Designing a minibinder against a TerB family protein

The target was a TerB family tellurite resistance protein from Cryomorphaceae, possibly a single domain of it.

Target sequence: MEATLSKDTVALIDKLKSLVEKKGIVKDDVVKLLTELRPHFIEQKEPLITRVTRLTAEYIDDKGTFDINLLAEEDEEGNIDQDIDMNSEDSFNDVKENFLYLLDLFAHPENSVNKEELQRIKAIYLDRDMF

Starting design, 94 residues: SLNEVIKSVVKDKANKKTTIELIAVADGTVDVVYEFANGASVSDVIDMVVDIIFDSLKEGLDVIVIVNGKVLAEYDSSKPFKEEDIIDKLYKLQ

The predicted pose of the binder on its target:
């Protein structure tokens, strides 16, 4: 019950997914929709998602894109490169895939694995602010 | 629930002030963990408090944070807010 998102929240997430699927990260449109979405997470008492939504909007507003590789894997040396190579031919699809992954996490707050992922993503944002 | 830890959040727009009052339970160890009903984590309380402060300061409200009747922190809406400051203070509570 408490983990079920309201219809308005689901509609905003779907609108944001559709925008990103069609056009990628259009900075002002994505930031606007994230800003409209955040109060709904406040009302549903989802403090982690509320904070991650704000940090995501701030990141995109500052950088103009979502160049974070949330799906990055450790290399053989144990290193993780969490940056999308924006010079790569795959960069547009990589940005889209990673942002849609984030939105899937927002859409399922009842899943504890998703909460663990949101904690990791929050840590990525906070670590970059300390550089 | 978070309502059991967050004793009150009072926005006084006439005086341009928000007061956040928390009840914290400490077990007296170095690694103090706030325990909340129904499994709410310290991380959830911190995320909520940080965002309440951020939103209040953005509205032009100064913020005072009170824990167990004692002032923990004060923030001026005219100054930059460093979120790490309140995070560090909440983790240091005993």

The starting design lay against a largely helical, positively charged patch. Along the binder's first interface helix, D47 formed salt bridges with target R51 and K122, D51 with target R38 and R54, and D55 with target R38. Binder E83, on a second helix, paired with target R51 and R54. Binder S43 hydrogen-bonded to target Q119 and K122, while binder L2 and D44 rested against target P47, V50 against target R51, and F54 against target R54.

All structures and outcomes here were computed, not measured. Each candidate carried one binder mutation and was compared with the template, meaning the best design up to that point.

1. D47->K was predicted to be severely damaging. The aspartate had lain against target P47 and bridged target R51 and K122, whereas the lysine candidate could not be placed with confidence. A positive charge between two positive partners probably replaced attraction with repulsion.

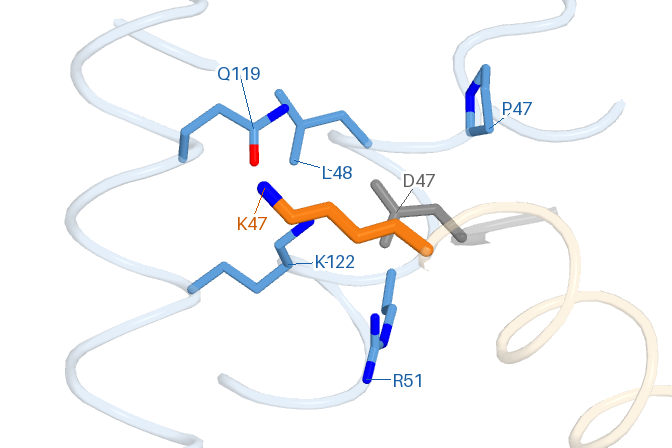
D47->K near target P47, R51 and K122, with the old side chain in gray, the new one in orange and target residues in blue. In every panel, a dashed line is a polar contact in that particular model; only those that persist from model to model count as bonds in the text.

2. With D55->N, the modelled interface deteriorated sharply. Binder D55 had formed a salt bridge with target R38, and no reliable pose emerged without it. Asparagine is almost the same size but neutral, which suggested that the charge itself mattered.

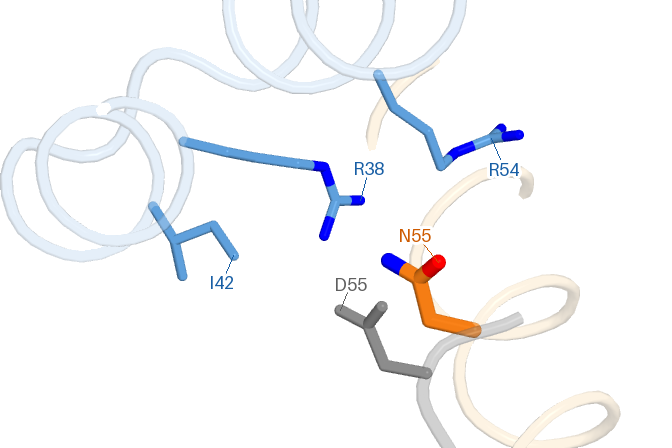
D55->N near target R38, I42 and R54.

3. D47->Y was inferior by the score. The aspartate's salt bridges to target R51 and K122 gave way to an uncertain placement. A bulky, neutral ring was presumably a poor substitute for a compact carboxylate.

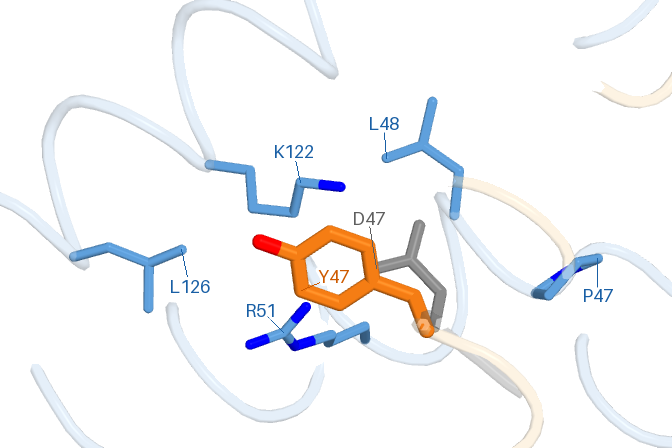
D47->Y near target P47, R51 and K122.

4. V50->I was predicted to impair binding greatly. The valine had rested against target R51, and adding just one carbon left the model without a trustworthy pose. Space beside that arginine may have been tight, although no clash was established.

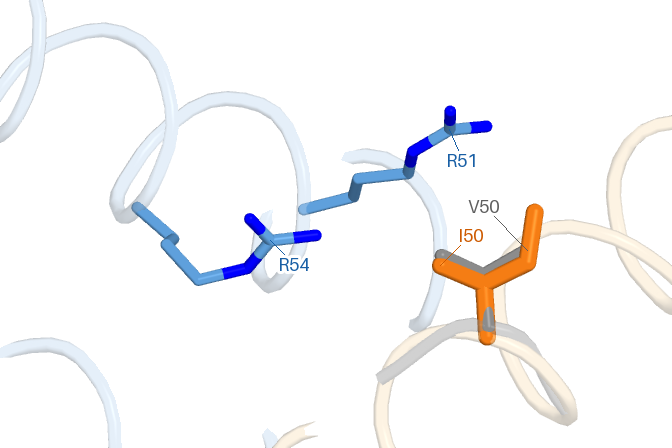
V50->I near target R51 and R54.

5. D51->E was predicted to improve binding. Glutamate kept the salt bridges to target R38 and R54. It gave up the aspartate's hydrogen bond to the backbone of target R51, but its packing spread from that residue to target T50 and R54 as well. The extra methylene seemed to add contact while preserving the charge pairing. This candidate became the template.

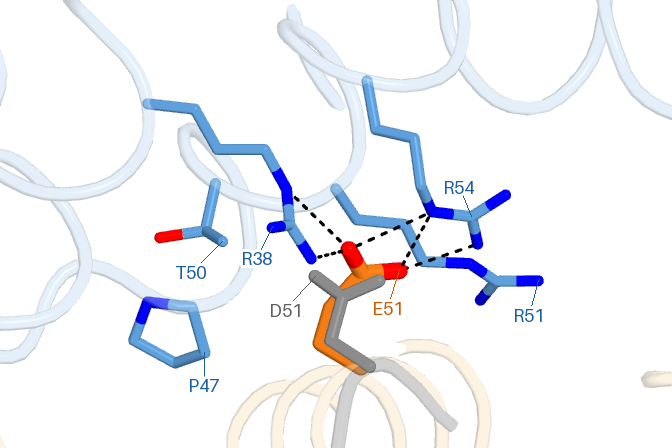
D51->E near target R38, T50, R51 and R54.

6. D47->E was predicted to be very harmful. The salt bridges to target R51 and K122 survived, as did contact with target P47, but packing moved from R51 to K122, and binder S43 lost its hydrogen bond to target Q119. The longer side chain may have disturbed the local fit, so charge alone appeared insufficient here.

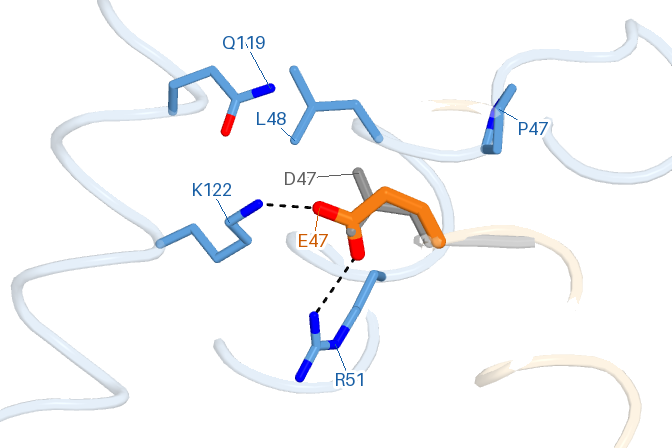
D47->E near target P47, R51, Q119 and K122.

7. F54->Y was predicted to be harmless, with no clear gain. Both rings lay against target R54, and the tyrosine hydroxyl added a hydrogen bond to target E58. Such a bond may only repay the cost of displacing water. The template kept phenylalanine.

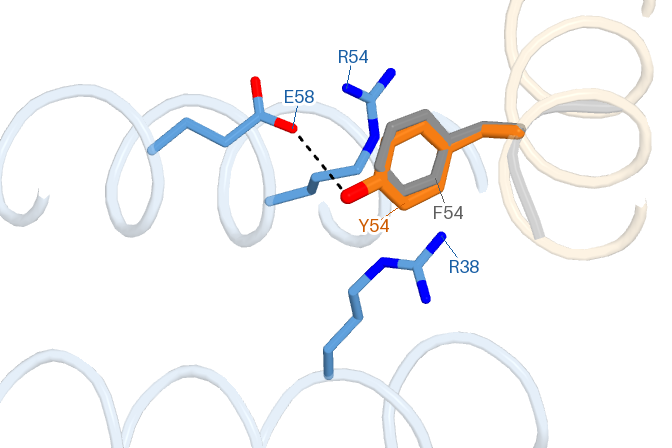
F54->Y near target R54 and E58.

8. L2->Q left the score essentially level. Although this binder loop residue had touched target P47 in the starting design, it had no consistent target contact in the current template, and neither did glutamine. That probably explained the indifference, and leucine stayed.

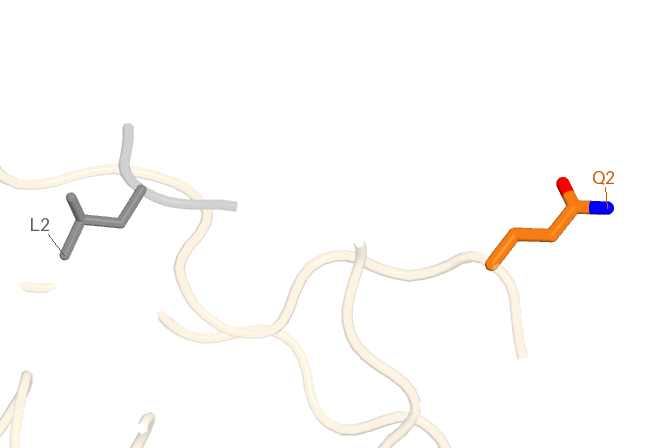
L2->Q, with no target residue close enough to be drawn.

9. The modelled interface deteriorated badly with V50->D. Valine had packed against target R51, but the aspartate candidate found no dependable pose, despite offering that arginine an opposite charge. Together with the isoleucine result, this suggested a need for a nonpolar group of closely matched size.

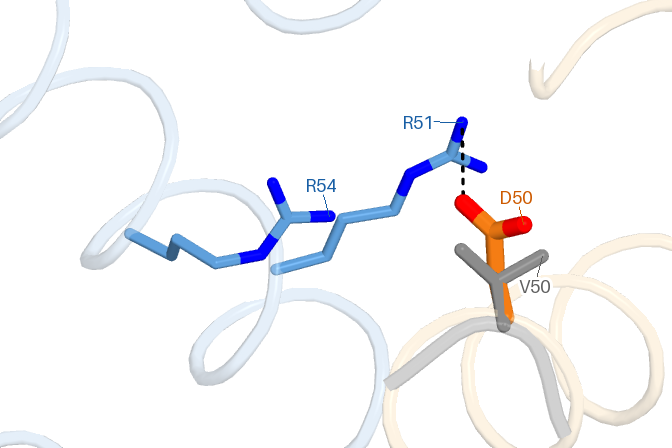
V50->D near target R51 and R54.

10. D47->I was far inferior by the score. Isoleucine could not reproduce the aspartate's salt bridges to target R51 and K122, and the binder's position became uncertain. A branched hydrocarbon likely left both charges without a nearby partner.

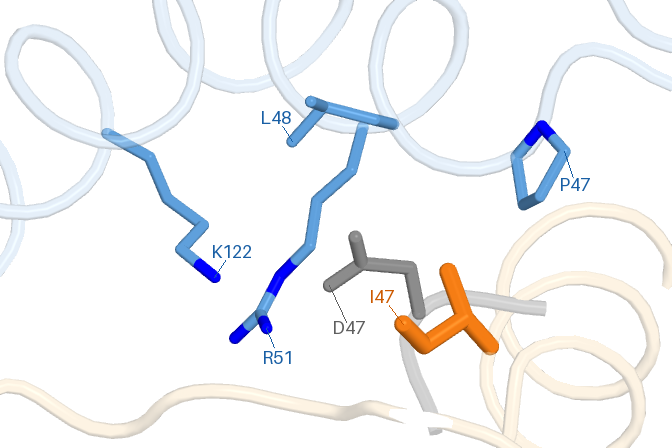
D47->I near target P47, R51 and K122.

11. E51->V was predicted to be highly damaging. Glutamate had bridged target R38 and R54 while packing on target T50, R51 and R54. The valine candidate had no convincing pose, plausibly because this short, neutral side chain offered neither the charge nor the reach.

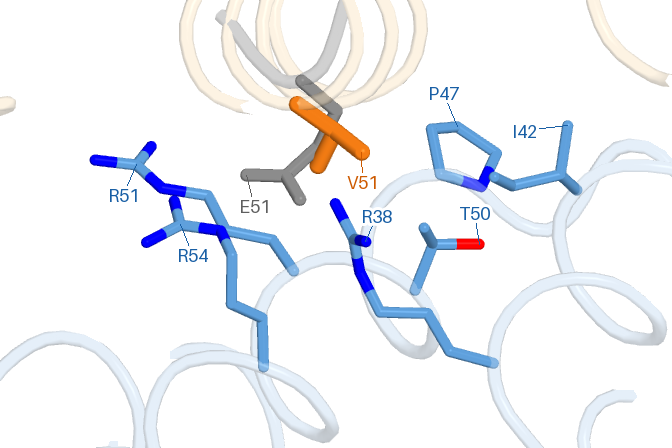
E51->V near target R38, T50, R51 and R54.

12. I87->V was predicted to be advantageous. This residue, on the binder's second interface helix, only grazed target R51 both before and after losing a carbon, so the contacts did not explain the gain. The candidate became the template, now carrying E51 and V87.

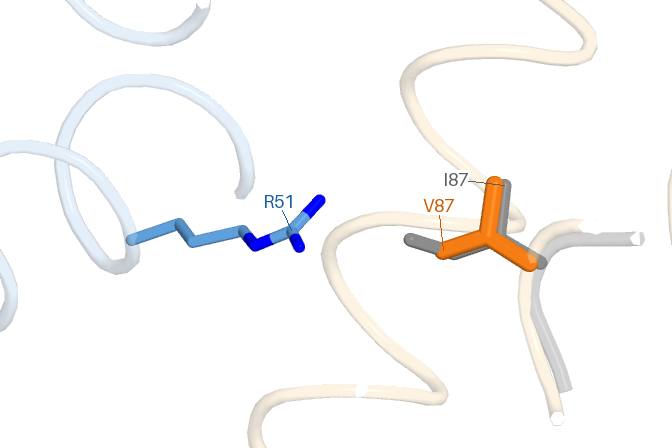
I87->V near target R51.

13. D47->N was predicted to impair binding. Asparagine kept the packing that aspartate made in this template, against target P47, L48 and R51, but the salt bridges to target R51 and K122 became hydrogen bonds. Binder E83 also came close to the like-charged target E58. Retaining the shape apparently could not make up for losing the charge.

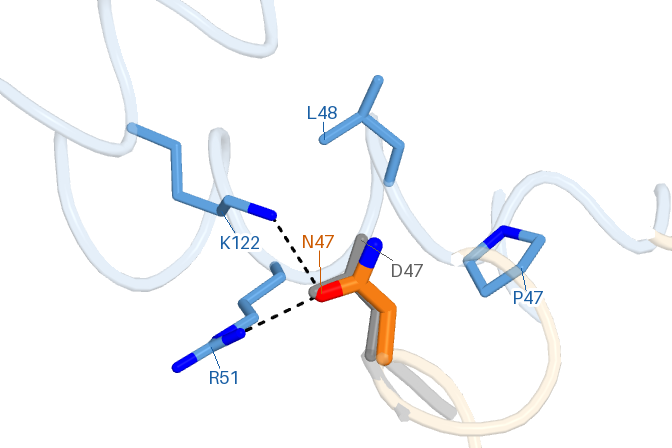
D47->N near target P47, L48, R51 and K122.

14. E51->L was predicted to be strongly harmful. The glutamate's salt bridges to target R38 and R54 were no longer possible, and the model settled on no reliable arrangement. Leucine is larger than valine yet also fared poorly, pointing to the missing carboxylate as the likely common cause.

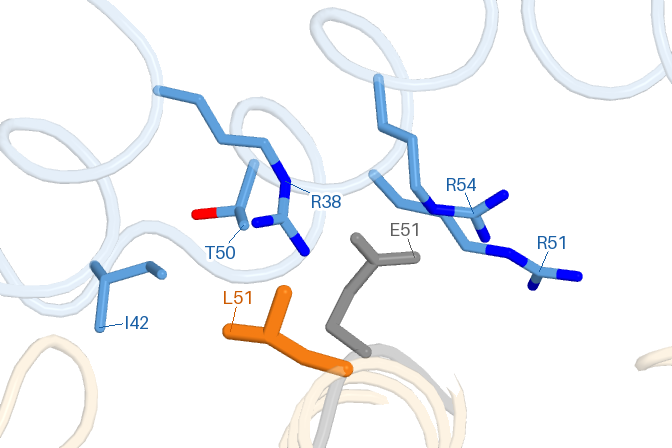
E51->L near target R38, T50, R51 and R54.

15. M48->Q was predicted to be tolerated, scoring about the same as the template. Methionine and glutamine both leaned on target P47, so a flexible side chain of similar length seemed sufficient, polar or not. Methionine was retained.

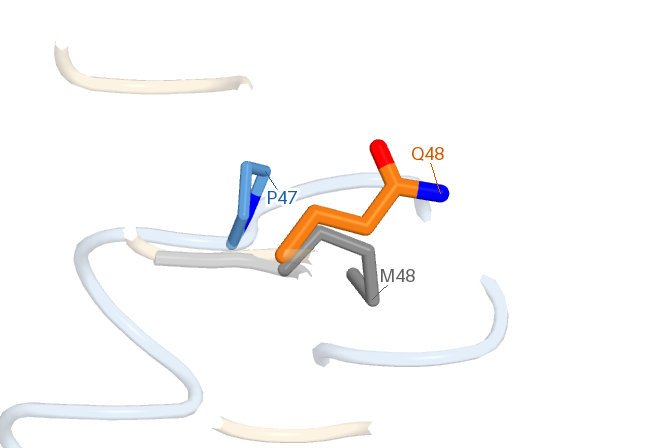
M48->Q near target P47.

16. By the score, D47->Q was inferior. Glutamine still touched target P47 and L48, but it replaced the packing and salt bridge with target R51 by a hydrogen bond, and lost target K122 altogether. Binder E84 gained a salt bridge to target R51, which apparently did not compensate.

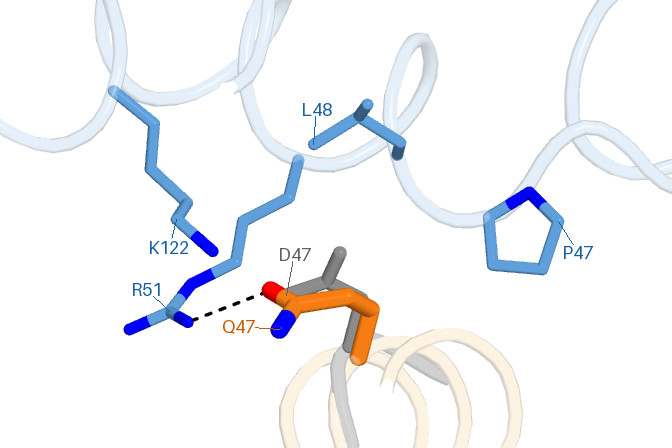
D47->Q near target P47, L48, R51 and K122.

17. E83->W was predicted to impair binding severely. Glutamate had tied the binder's second interface helix to target R51 and R54. Tryptophan made no lasting target contact and the pose shifted, suggesting that those salt bridges had helped to hold the binder's orientation.

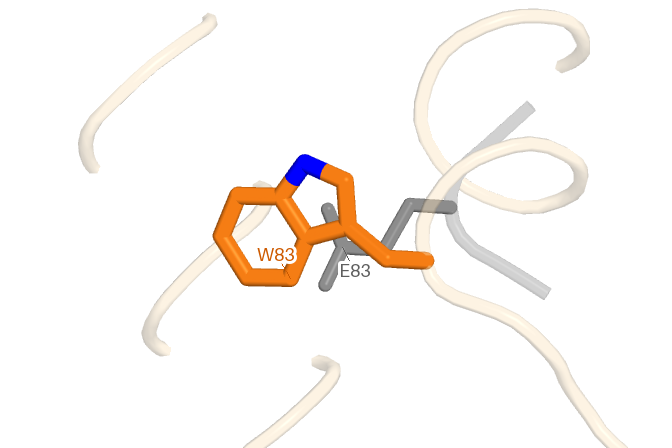
E83->W, with no target residue close enough to be drawn.

18. With D47->W, the modelled interface deteriorated greatly. Aspartate had fitted against target P47, L48 and R51 and paired with target R51 and K122, whereas tryptophan yielded no credible placement. Its large, uncharged ring probably suited neither the space nor the charges.

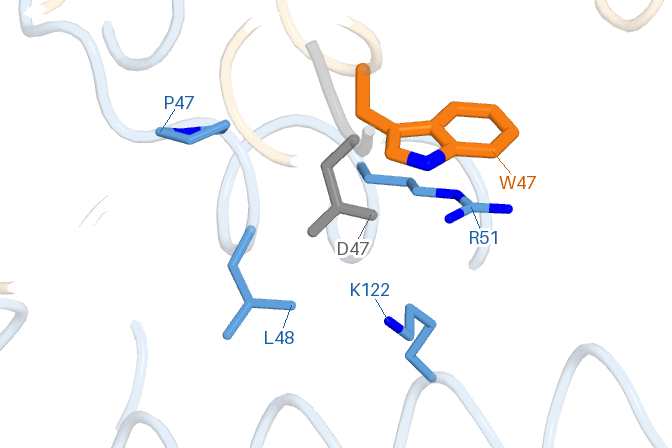
D47->W near target P47, L48, R51 and K122.

The best design overall was candidate 12, carrying D51->E and I87->V. It was far superior to the starting design by the score, and its interface was predicted with confidence.

Final design: SLNEVIKSVVKDKANKKTTIELIAVADGTVDVVYEFANGASVSDVIDMVVEIIFDSLKEGLDVIVIVNGKVLAEYDSSKPFKEEDIVDKLYKLQ

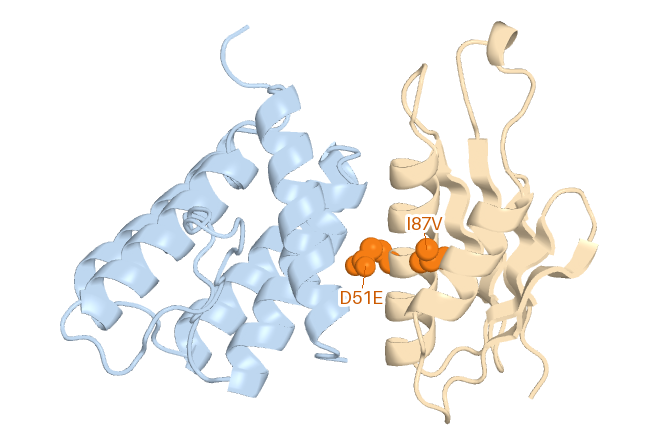
The final complex, with the target in pale blue, the binder in pale orange and side chains that differ from the start as orange spheres.

The predictions favored a binder that met target R38, R51, R54 and K122 with acidic side chains of suitable length. Binder position 47 called for aspartate, which outscored all seven replacements, including glutamate. Position 51 did best with the longer glutamate, and D55 and E83 each outscored the one neutral replacement tried. Around these charges, the models preferred valine at binder position 50 and, for unclear reasons, valine over isoleucine at 87. They accepted either phenylalanine or tyrosine at 54 and either leucine or glutamine at 2, along with methionine or glutamine at 48. Binder S43 and D44 contacted target Q119 and P47, respectively, but were never varied.

The changes to avoid, by these predictions, were neutralizing any of the four salt-bridging acids, reversing the charge or lengthening the side chain at binder position 47, and adding bulk or charge at binder position 50.